The target is the sporulation protein YabP.

Target sequence: MEHSISLKDRSNLVISGVDHIYSFNDKRVELLTSAGRLIVEGEGLDMNKLNLEESIISVEGTVNSINYAKDKKPEEKFFKKVFK

Starting binder sequence: GKIRLRIVFTKDFTNTAESEDGNLIVIVRRESAKILIIFRLKDGRKMAMSIPDIKGKSKEEIKEEIEEALEELIEIAEEELGEEFELELEIEFQ

Co-folded model of the target and the binder:
Amino acid sequence: MEHSISLKDRSNLVISGVDHIYSFNDKRVELLTSAGRLIVEGEGLDMNKLNLEESIISVEGTVNSINYAKDKKPEEKFFKKVFK
Amino acid sequence: GKIRLRIVFTKDFTNTAESEDGNLIVIVRRESAKILIIFRLKDGRKMAMSIPDIKGKSKEEIKEEIEEALEELIEIAEEELGEEFELELEIEFQ
Repeated sequence: MEHSISLKDRSNLVISGVDHIYSFNDKRVELLTSAGRLIVEGEGLDMNKLNLEESIISVEGTVNSINYAKDKKPEEKFFKKVFK
Repeated sequence: GKIRLRIVFTKDFTNTAESEDGNLIVIVRRESAKILIIFRLKDGRKMAMSIPDIKGKSKEEIKEEIEEALEELIEIAEEELGEEFELELEIEFQ
């Protein structure tokens, strides 16, 4: 499955090749894609379309950064919480 | 507030629960071997996690993963809303 991202006007982000959503909220999206772990940061982020069978996510909002992390989501000890 | 979520575990499902005061909506959806959990806050913000592949997992393993994801999202929702939630989860495996 091919992974791609398409960003229009820094506000319409379509991501394909999505295997897993580690976390999504209005400021941050963390995904596993076929090309690795992808972190999107922004403001007012909202999932308009989410189709797991087609492995596509459509995100609207203000996108501040798109970053590919070098490894899978790290397991953090702790108390838990927000980033788990 | 109290949230009662009942899941009838079929090949494809969507189950929704709402807190007593309407400040939090919890959606659990299954598409094939993947489970998506979405929290929608009163102000329209969404939070989500997925469970990537349940193929080959036992009923107990699936339940634990759903519970763990719900607990993580509940903690975040409590922090964002300033309100405590008590989640009652019931899963009926076919």

Every structure and binding effect described here is a computational prediction, not a measurement.

## Variant 1

Q: The starting binder is our baseline. Is replacing L with V at position 36 and G with E at position 82 predicted to be enhancing, neutral or detrimental for affinity?

A: Strongly enhancing. On binder strand 4, L36 rests against target L50, whereas V36 meets both L50 and L52. Binder I38 also gains contact with target M47, though binder S50 loses a backbone hydrogen bond to target H20. Loop position 82 has no lasting target contact in either form. The shorter valine may fit this hydrophobic patch better, but the replacements are not tested separately. Both enter the baseline.

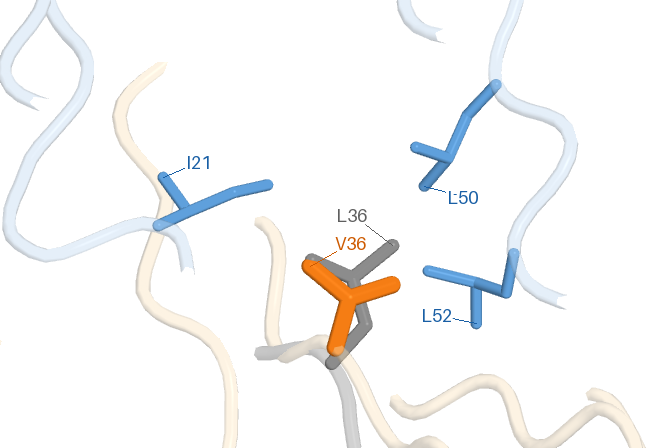
L to V at position 36, with the old side chain gray, the new one orange, and target I21, L50 and L52 blue. In every panel, a dashed line is a polar contact in that particular model; only those that persist from model to model count as bonds in the text.

## Variant 2

Q: In which direction does M to Q at position 49 shift predicted affinity?

A: Neither; it is likely about unchanged. On binder strand 5, M49 only grazes target I21 and Y22, and Q49 grazes those and S23. Such light contact apparently accepts a polar side chain as readily as a hydrophobic one. M49 stays.

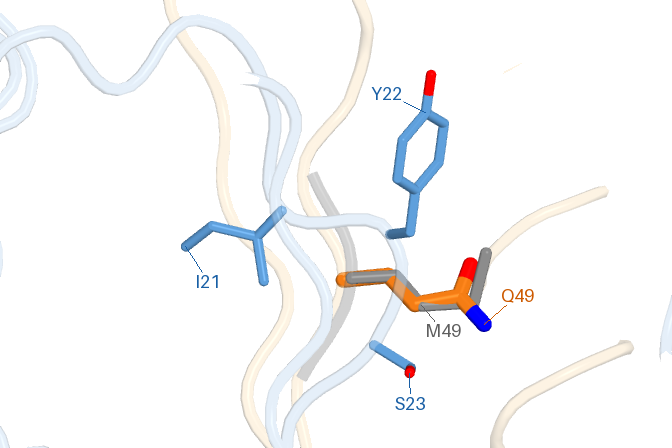
M to Q at position 49, with target I21, Y22 and S23.

## Variant 3

Q: Would a variant with K to I at position 46 and E to M at position 72 outcompete the baseline for the target?

A: No, it is predicted to lose badly. Binder K46, on strand 5, lies against target D46, forms a salt bridge with it and hydrogen bonds to the backbone of target M47. The variant adopts a different pose: I46 contacts target F24 and pairs with its backbone, while helix residue M72 reaches target F78, where E72 had no steady partner. Losing the lysine's charge is a plausible cause, though either replacement could contribute. Neither is kept.

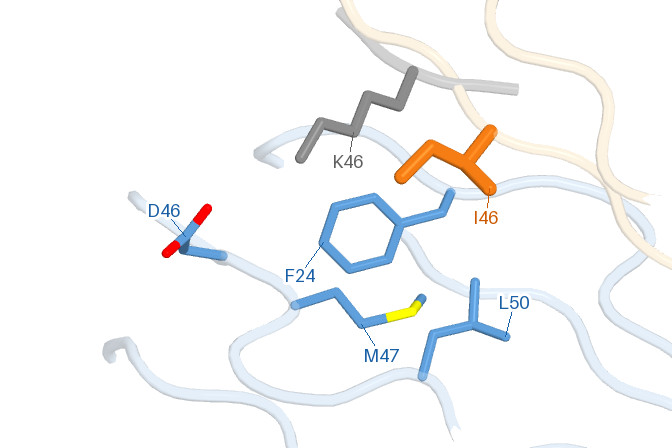
K to I at position 46, with target F24, D46, M47 and L50.

## Variant 4

Q: With E to A at position 31, would the binder hold the target more weakly or more strongly?

A: More strongly, the model predicts. E31, on binder strand 3, touches target L52 and hydrogen bonds to the backbone of L52 and E53, but it also brings a negative charge close to E53. Alanine gives up the hydrogen bonds and nestles against both residues. Removing the repulsion seems worth that price, even though binder D12 now sits near E53. A31 joins the baseline.

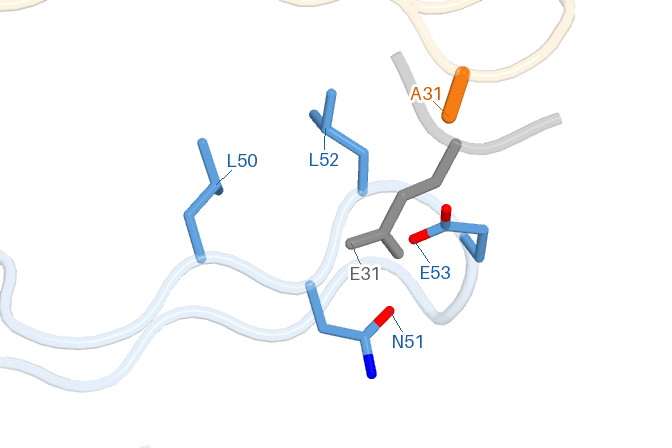
E to A at position 31, with target L50, N51, L52 and E53.

## Variant 5

Q: Say we put A to I at position 48 into the binder. Should we expect a gain, a loss or no real change in binding?

A: A large predicted loss. Binder A48, on strand 5, makes a backbone hydrogen bond with the backbone of target F24, as paired strands do. With isoleucine, no reliable complex emerges, so there are no new contacts to interpret. A bulky, branched side chain may crowd the pairing. A48 stays.

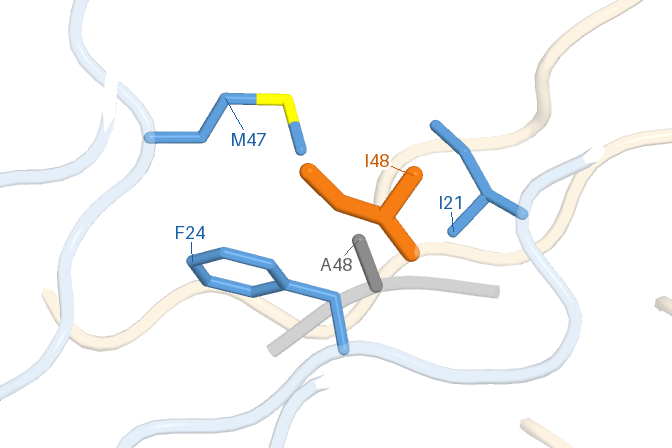
A to I at position 48, with target I21, F24 and M47.

## Variant 6

Q: How would you classify D to H at position 12 with L to M at position 70: enhancing, neutral or detrimental?

A: Neutral for predicted affinity. Histidine removes the binder loop's negative charge near target E53, but only brushes that residue. Helix position 70 has no steady target contact either way. Meanwhile, binder K34 loses its hydrogen bond and packing with target L52, perhaps offsetting any relief. The baseline stands.

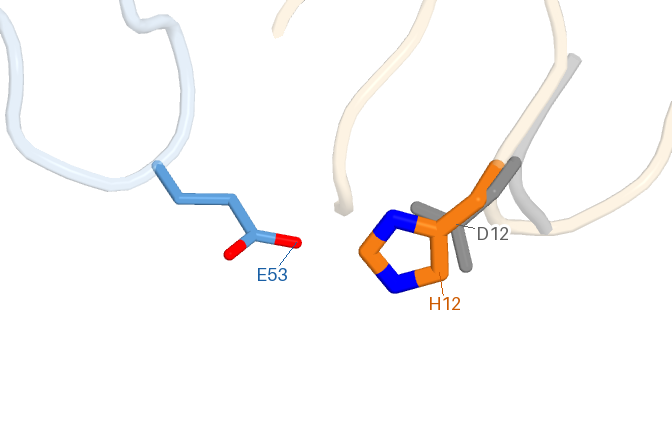
D to H at position 12, with target E53.

## Variant 7

Q: Which way does affinity move with A to I at position 48 plus M to Q at position 49?

A: Sharply downward, by prediction. Binder I48 keeps the backbone bond to target F24 and presses against target I21, F24 and M47, but binder I38 loses its contact with M47. Q49 stays marginal, as methionine was. The earlier single replacements point to isoleucine as the cause, so added hydrophobic contact need not mean a better fit. Neither is kept.

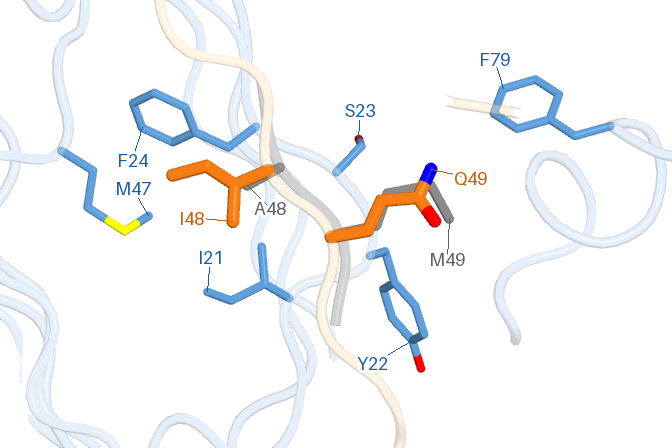
A to I at position 48 and M to Q at position 49, with target I21, Y22, S23, F24, M47 and F79.

## Variant 8

Q: Could S to N at position 50 beat the baseline in a contest for the target?

A: No, it is expected to fall far behind. Binder S50, on strand 5, hydrogen bonds to target H20 and sits against I21, bonding to its backbone as well. With asparagine, the model cannot place the binder with confidence. Although also polar, the larger amide may not fit where a small hydroxyl does. S50 stays.

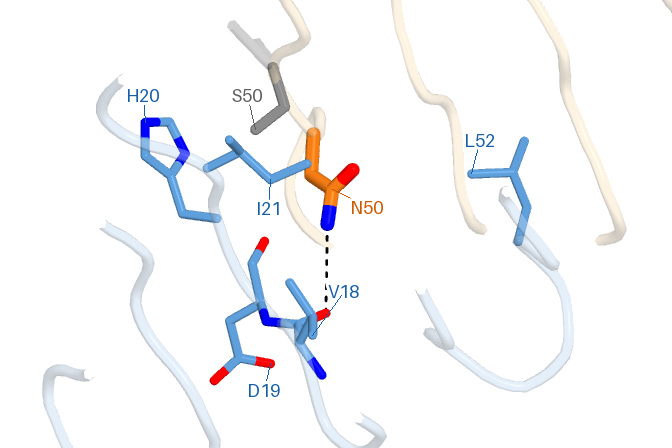
S to N at position 50, with target V18, D19, H20, I21 and L52.

## Variant 9

Q: Does E to K at position 64 make for weaker binding or stronger?

A: Probably neither; the predictions are roughly equal. This position on the binder's helix makes no lasting target contact with either residue, which likely explains why reversing its charge matters so little. E64 stays.

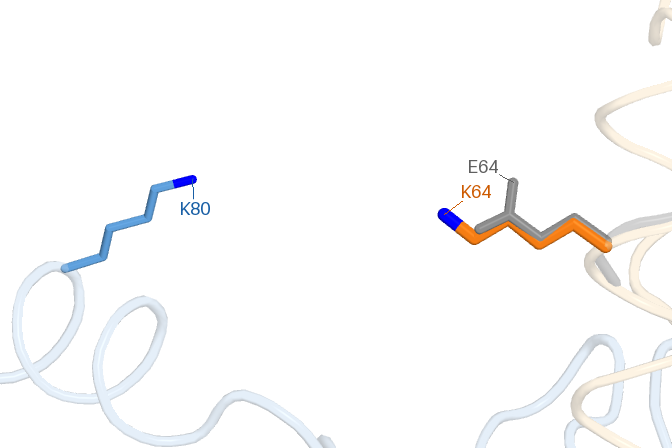
E to K at position 64, with target K80.

## Variant 10

Q: Suppose we make M to I at position 47. Gain, loss or no real change?

A: No real change in predicted binding. On binder strand 5, methionine skims target F24 and N25, while isoleucine sits more firmly against N25. Binder K34 loses its hydrogen bond and packing with target L52, so small effects may cancel. The binder keeps M47.

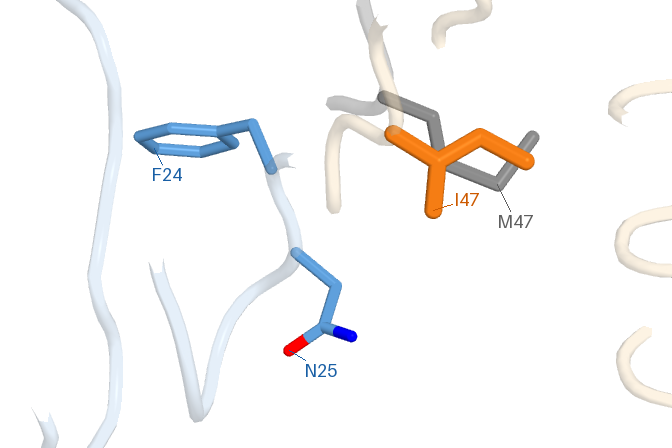
M to I at position 47, with target F24 and N25.

## Variant 11

Q: Are K to L at position 34 and I to E at position 76 together enhancing, neutral or detrimental?

A: Enhancing, in the computed comparison. Binder K34, on strand 4, lies against target L52 and hydrogen bonds to its backbone and to S55; leucine only brushes D19 and L52. On the binder's helix, I76 has no steady partner, but E76 hydrogen bonds to target N25. Binder R29 also gains contact with target L52 and binder S50 regains its backbone bond to H20, while A31 loses contact with E53. The new bond from the helix may help, but credit belongs to the pair. Both enter the baseline.

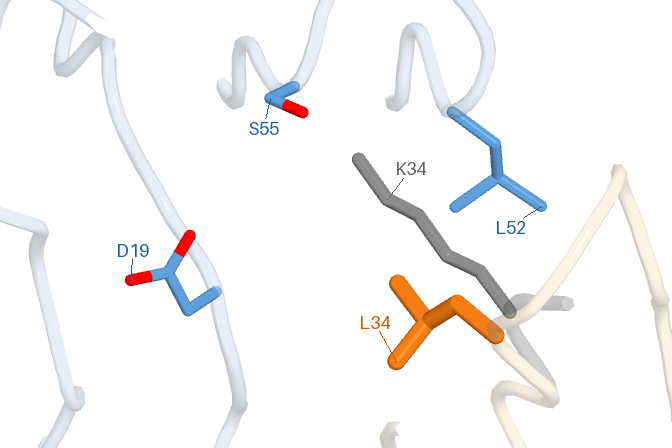
K to L at position 34, with target D19, L52 and S55.

## Variant 12

Q: Where does affinity go with R to E at position 29 and L back to K at position 34?

A: Steeply downward, the model predicts. Binder R29, on strand 3, hydrogen bonds to the backbone of target L50. Glutamate loses that bond and, while still touching L52, brings like charge near target E53. K34 trades leucine's light contacts for hydrogen bonds to target S55 and the V18 backbone. Elsewhere, binder A31 leaves target L52, E76 loses N25, and E80 approaches the like-charged D26, although R45 gains a salt bridge with D26. The cost may be spread across these changes. Neither replacement is kept.

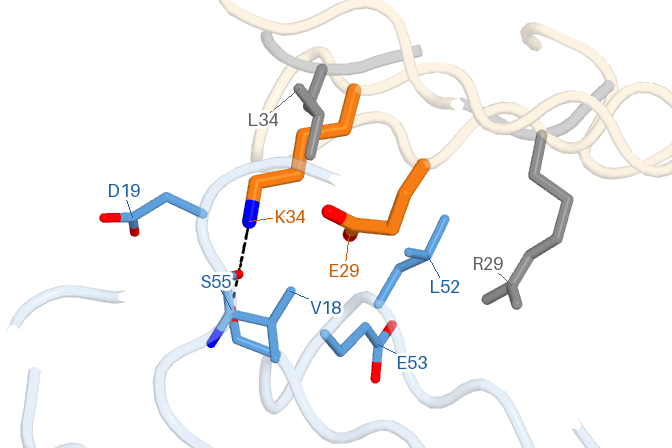
R to E at position 29 and L to K at position 34, with the old binder laid onto the new pose and target V18, D19, L52, E53 and S55 drawn.

## Variant 13

Q: Would S to D at position 50 win the target away from the baseline?

A: No, it is predicted to lose by a wide margin. Aspartate retains most of serine's interactions with target H20 and I21, but the backbone bond to H20 goes. Binder V36 also loses contact with target I21, while L34 gains contact with L52. Taken with the asparagine result, this suggests little room beyond serine's size, and charge beside hydrophobic I21 may add a penalty. S50 stays.

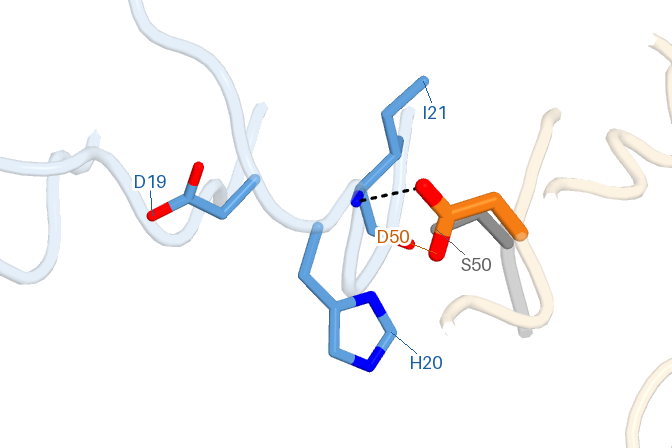
S to D at position 50, with target D19, H20 and I21.

## Variant 14

Q: Is binding weaker or stronger with E to K at position 75?

A: About equal, as modelled. Although it neighbors E76 on the binder's helix, position 75 holds no steady target contact with either charge. The baseline stands.

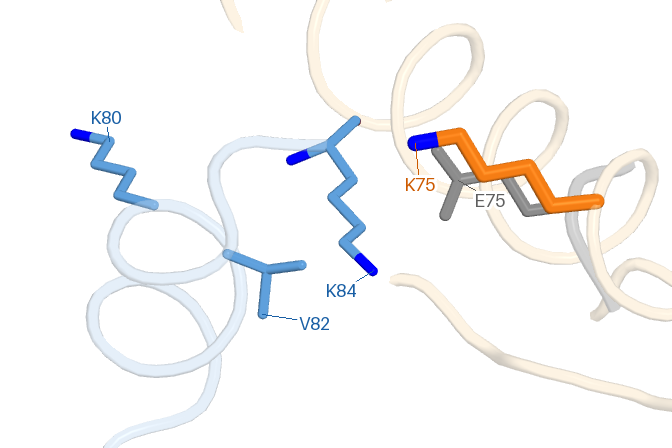
E to K at position 75, with target K80, V82 and K84.

## Variant 15

Q: Say the binder carries R to Y at position 45. Does it gain, lose or hold level?

A: It loses heavily in predicted binding. R45, on binder strand 5, lies against target D26 and near the like-charged K27. Tyrosine keeps the D26 contact and removes that repulsion, so the contacts alone do not explain the drop. Arginine's attraction to acidic D26 may be what matters. R45 stays.

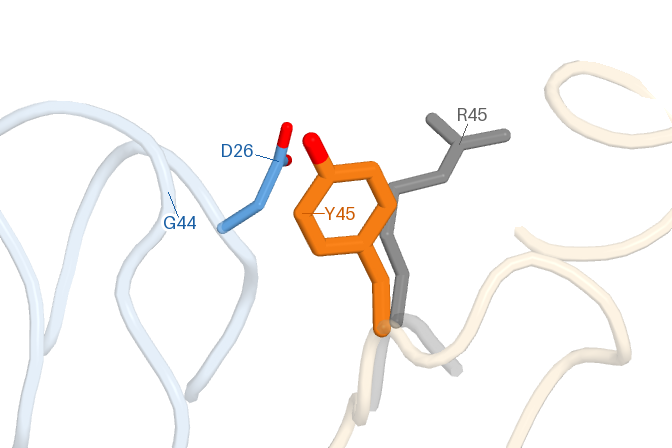
R to Y at position 45, with target D26 and G44.

## Variant 16

Q: Enhancing, neutral or detrimental: what does E to F at position 75 do to affinity?

A: It is predicted to be neutral. Like glutamate and lysine, the aromatic ring finds no lasting target partner from this helix position, which appears indifferent to side-chain chemistry. E75 stays.

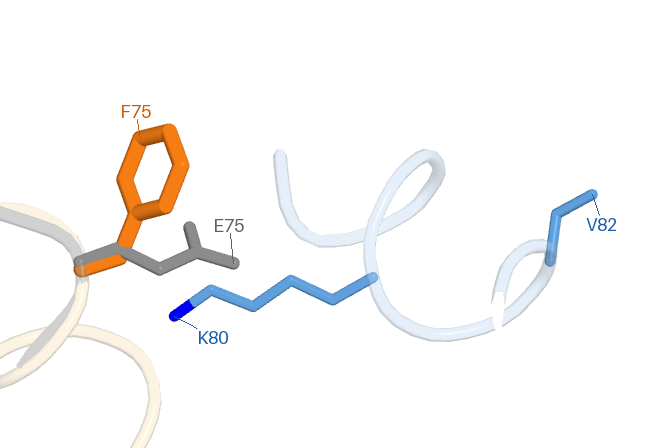
E to F at position 75, with target K80 and V82.

## Variant 17

Q: In which direction do A to I at position 48 and E to K at position 60 shift affinity?

A: Downward; computed affinity plainly drops. Helix position 60 stays clear of steady target contact. Binder I48 again adds contacts with target I21, F24 and M47 while keeping the backbone bond, but binder V36 loses I21 and binder I38 loses M47. The isoleucine seems to displace its neighbors from the same hydrophobic surface. Neither replacement is kept.

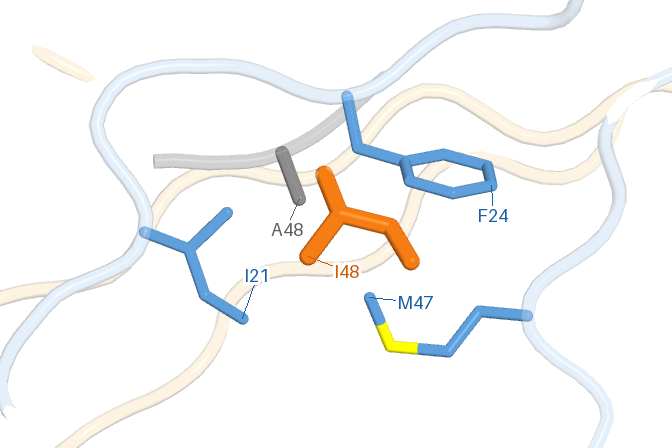
A to I at position 48, with target I21, F24 and M47.

## Variant 18

Q: Would D to H at position 12 with R to E at position 29 outcompete the baseline?

A: Plausibly not; the predictions are evenly matched. Binder H12 turns a repulsion with target E53 into a hydrogen bond, and A31 regains contact with E53. E29 gives up arginine's bond to the target L50 backbone and only skims L50 and L52. Glutamate is therefore tolerable in this setting. Either histidine compensates for it, or restoring K34 accounts for much of the drop in variant 12. The baseline stands.

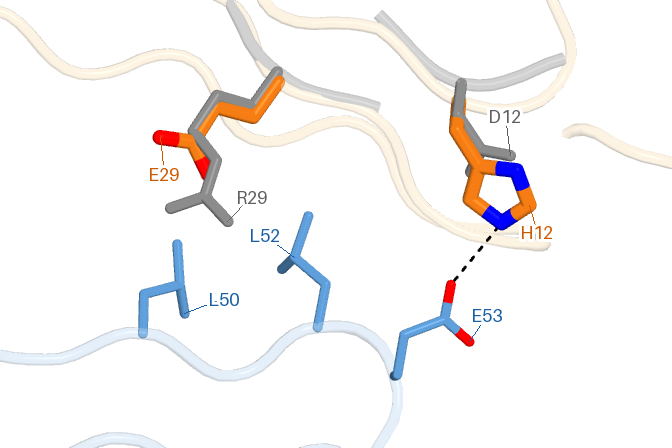
R to E at position 29 and D to H at position 12, with target L50, L52 and E53.

## What the target wants

The best design is variant 11, which has a confidently modelled interface and far better predicted binding than the start. It carries E to A at position 31, K to L at 34, L to V at 36, I to E at 76 and G to E at 82.

Final binder sequence: GKIRLRIVFTKDFTNTAESEDGNLIVIVRRASALIVIIFRLKDGRKMAMSIPDIKGKSKEEIKEEIEEALEELIEEAEEELEEEFELELEIEFQ

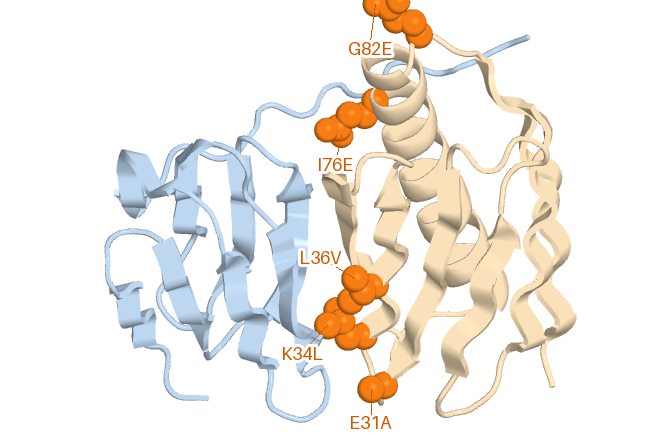
The whole final complex, with the target pale blue, the binder pale orange and the side chains that differ from the start as orange spheres.

The predictions favor a binder strand paired with the target's H20 to F24 stretch, with small side chains along the pairing: alanine at 48 and serine at 50, followed by P52 against target H20. They also favor keeping positive side chains opposite target acids, R45 by D26 and K46 by D46, though the evidence for K46 comes from a double replacement.

Hydrophobic V36 and I38 cover target I21, M47, L50 and L52, and small, uncharged A31 suits the loop at L52 and E53. L34 and E76, which bonds to target N25, are favored as a pair. R29 bonds to the target's L50 backbone but appears replaceable in some settings. Positions 12, 47, 49, 64, 70 and 75 tolerate the replacements tried.

The predictions argue against isoleucine at 48, asparagine or aspartate at 50, tyrosine at 45 and glutamate at 31 beside target E53.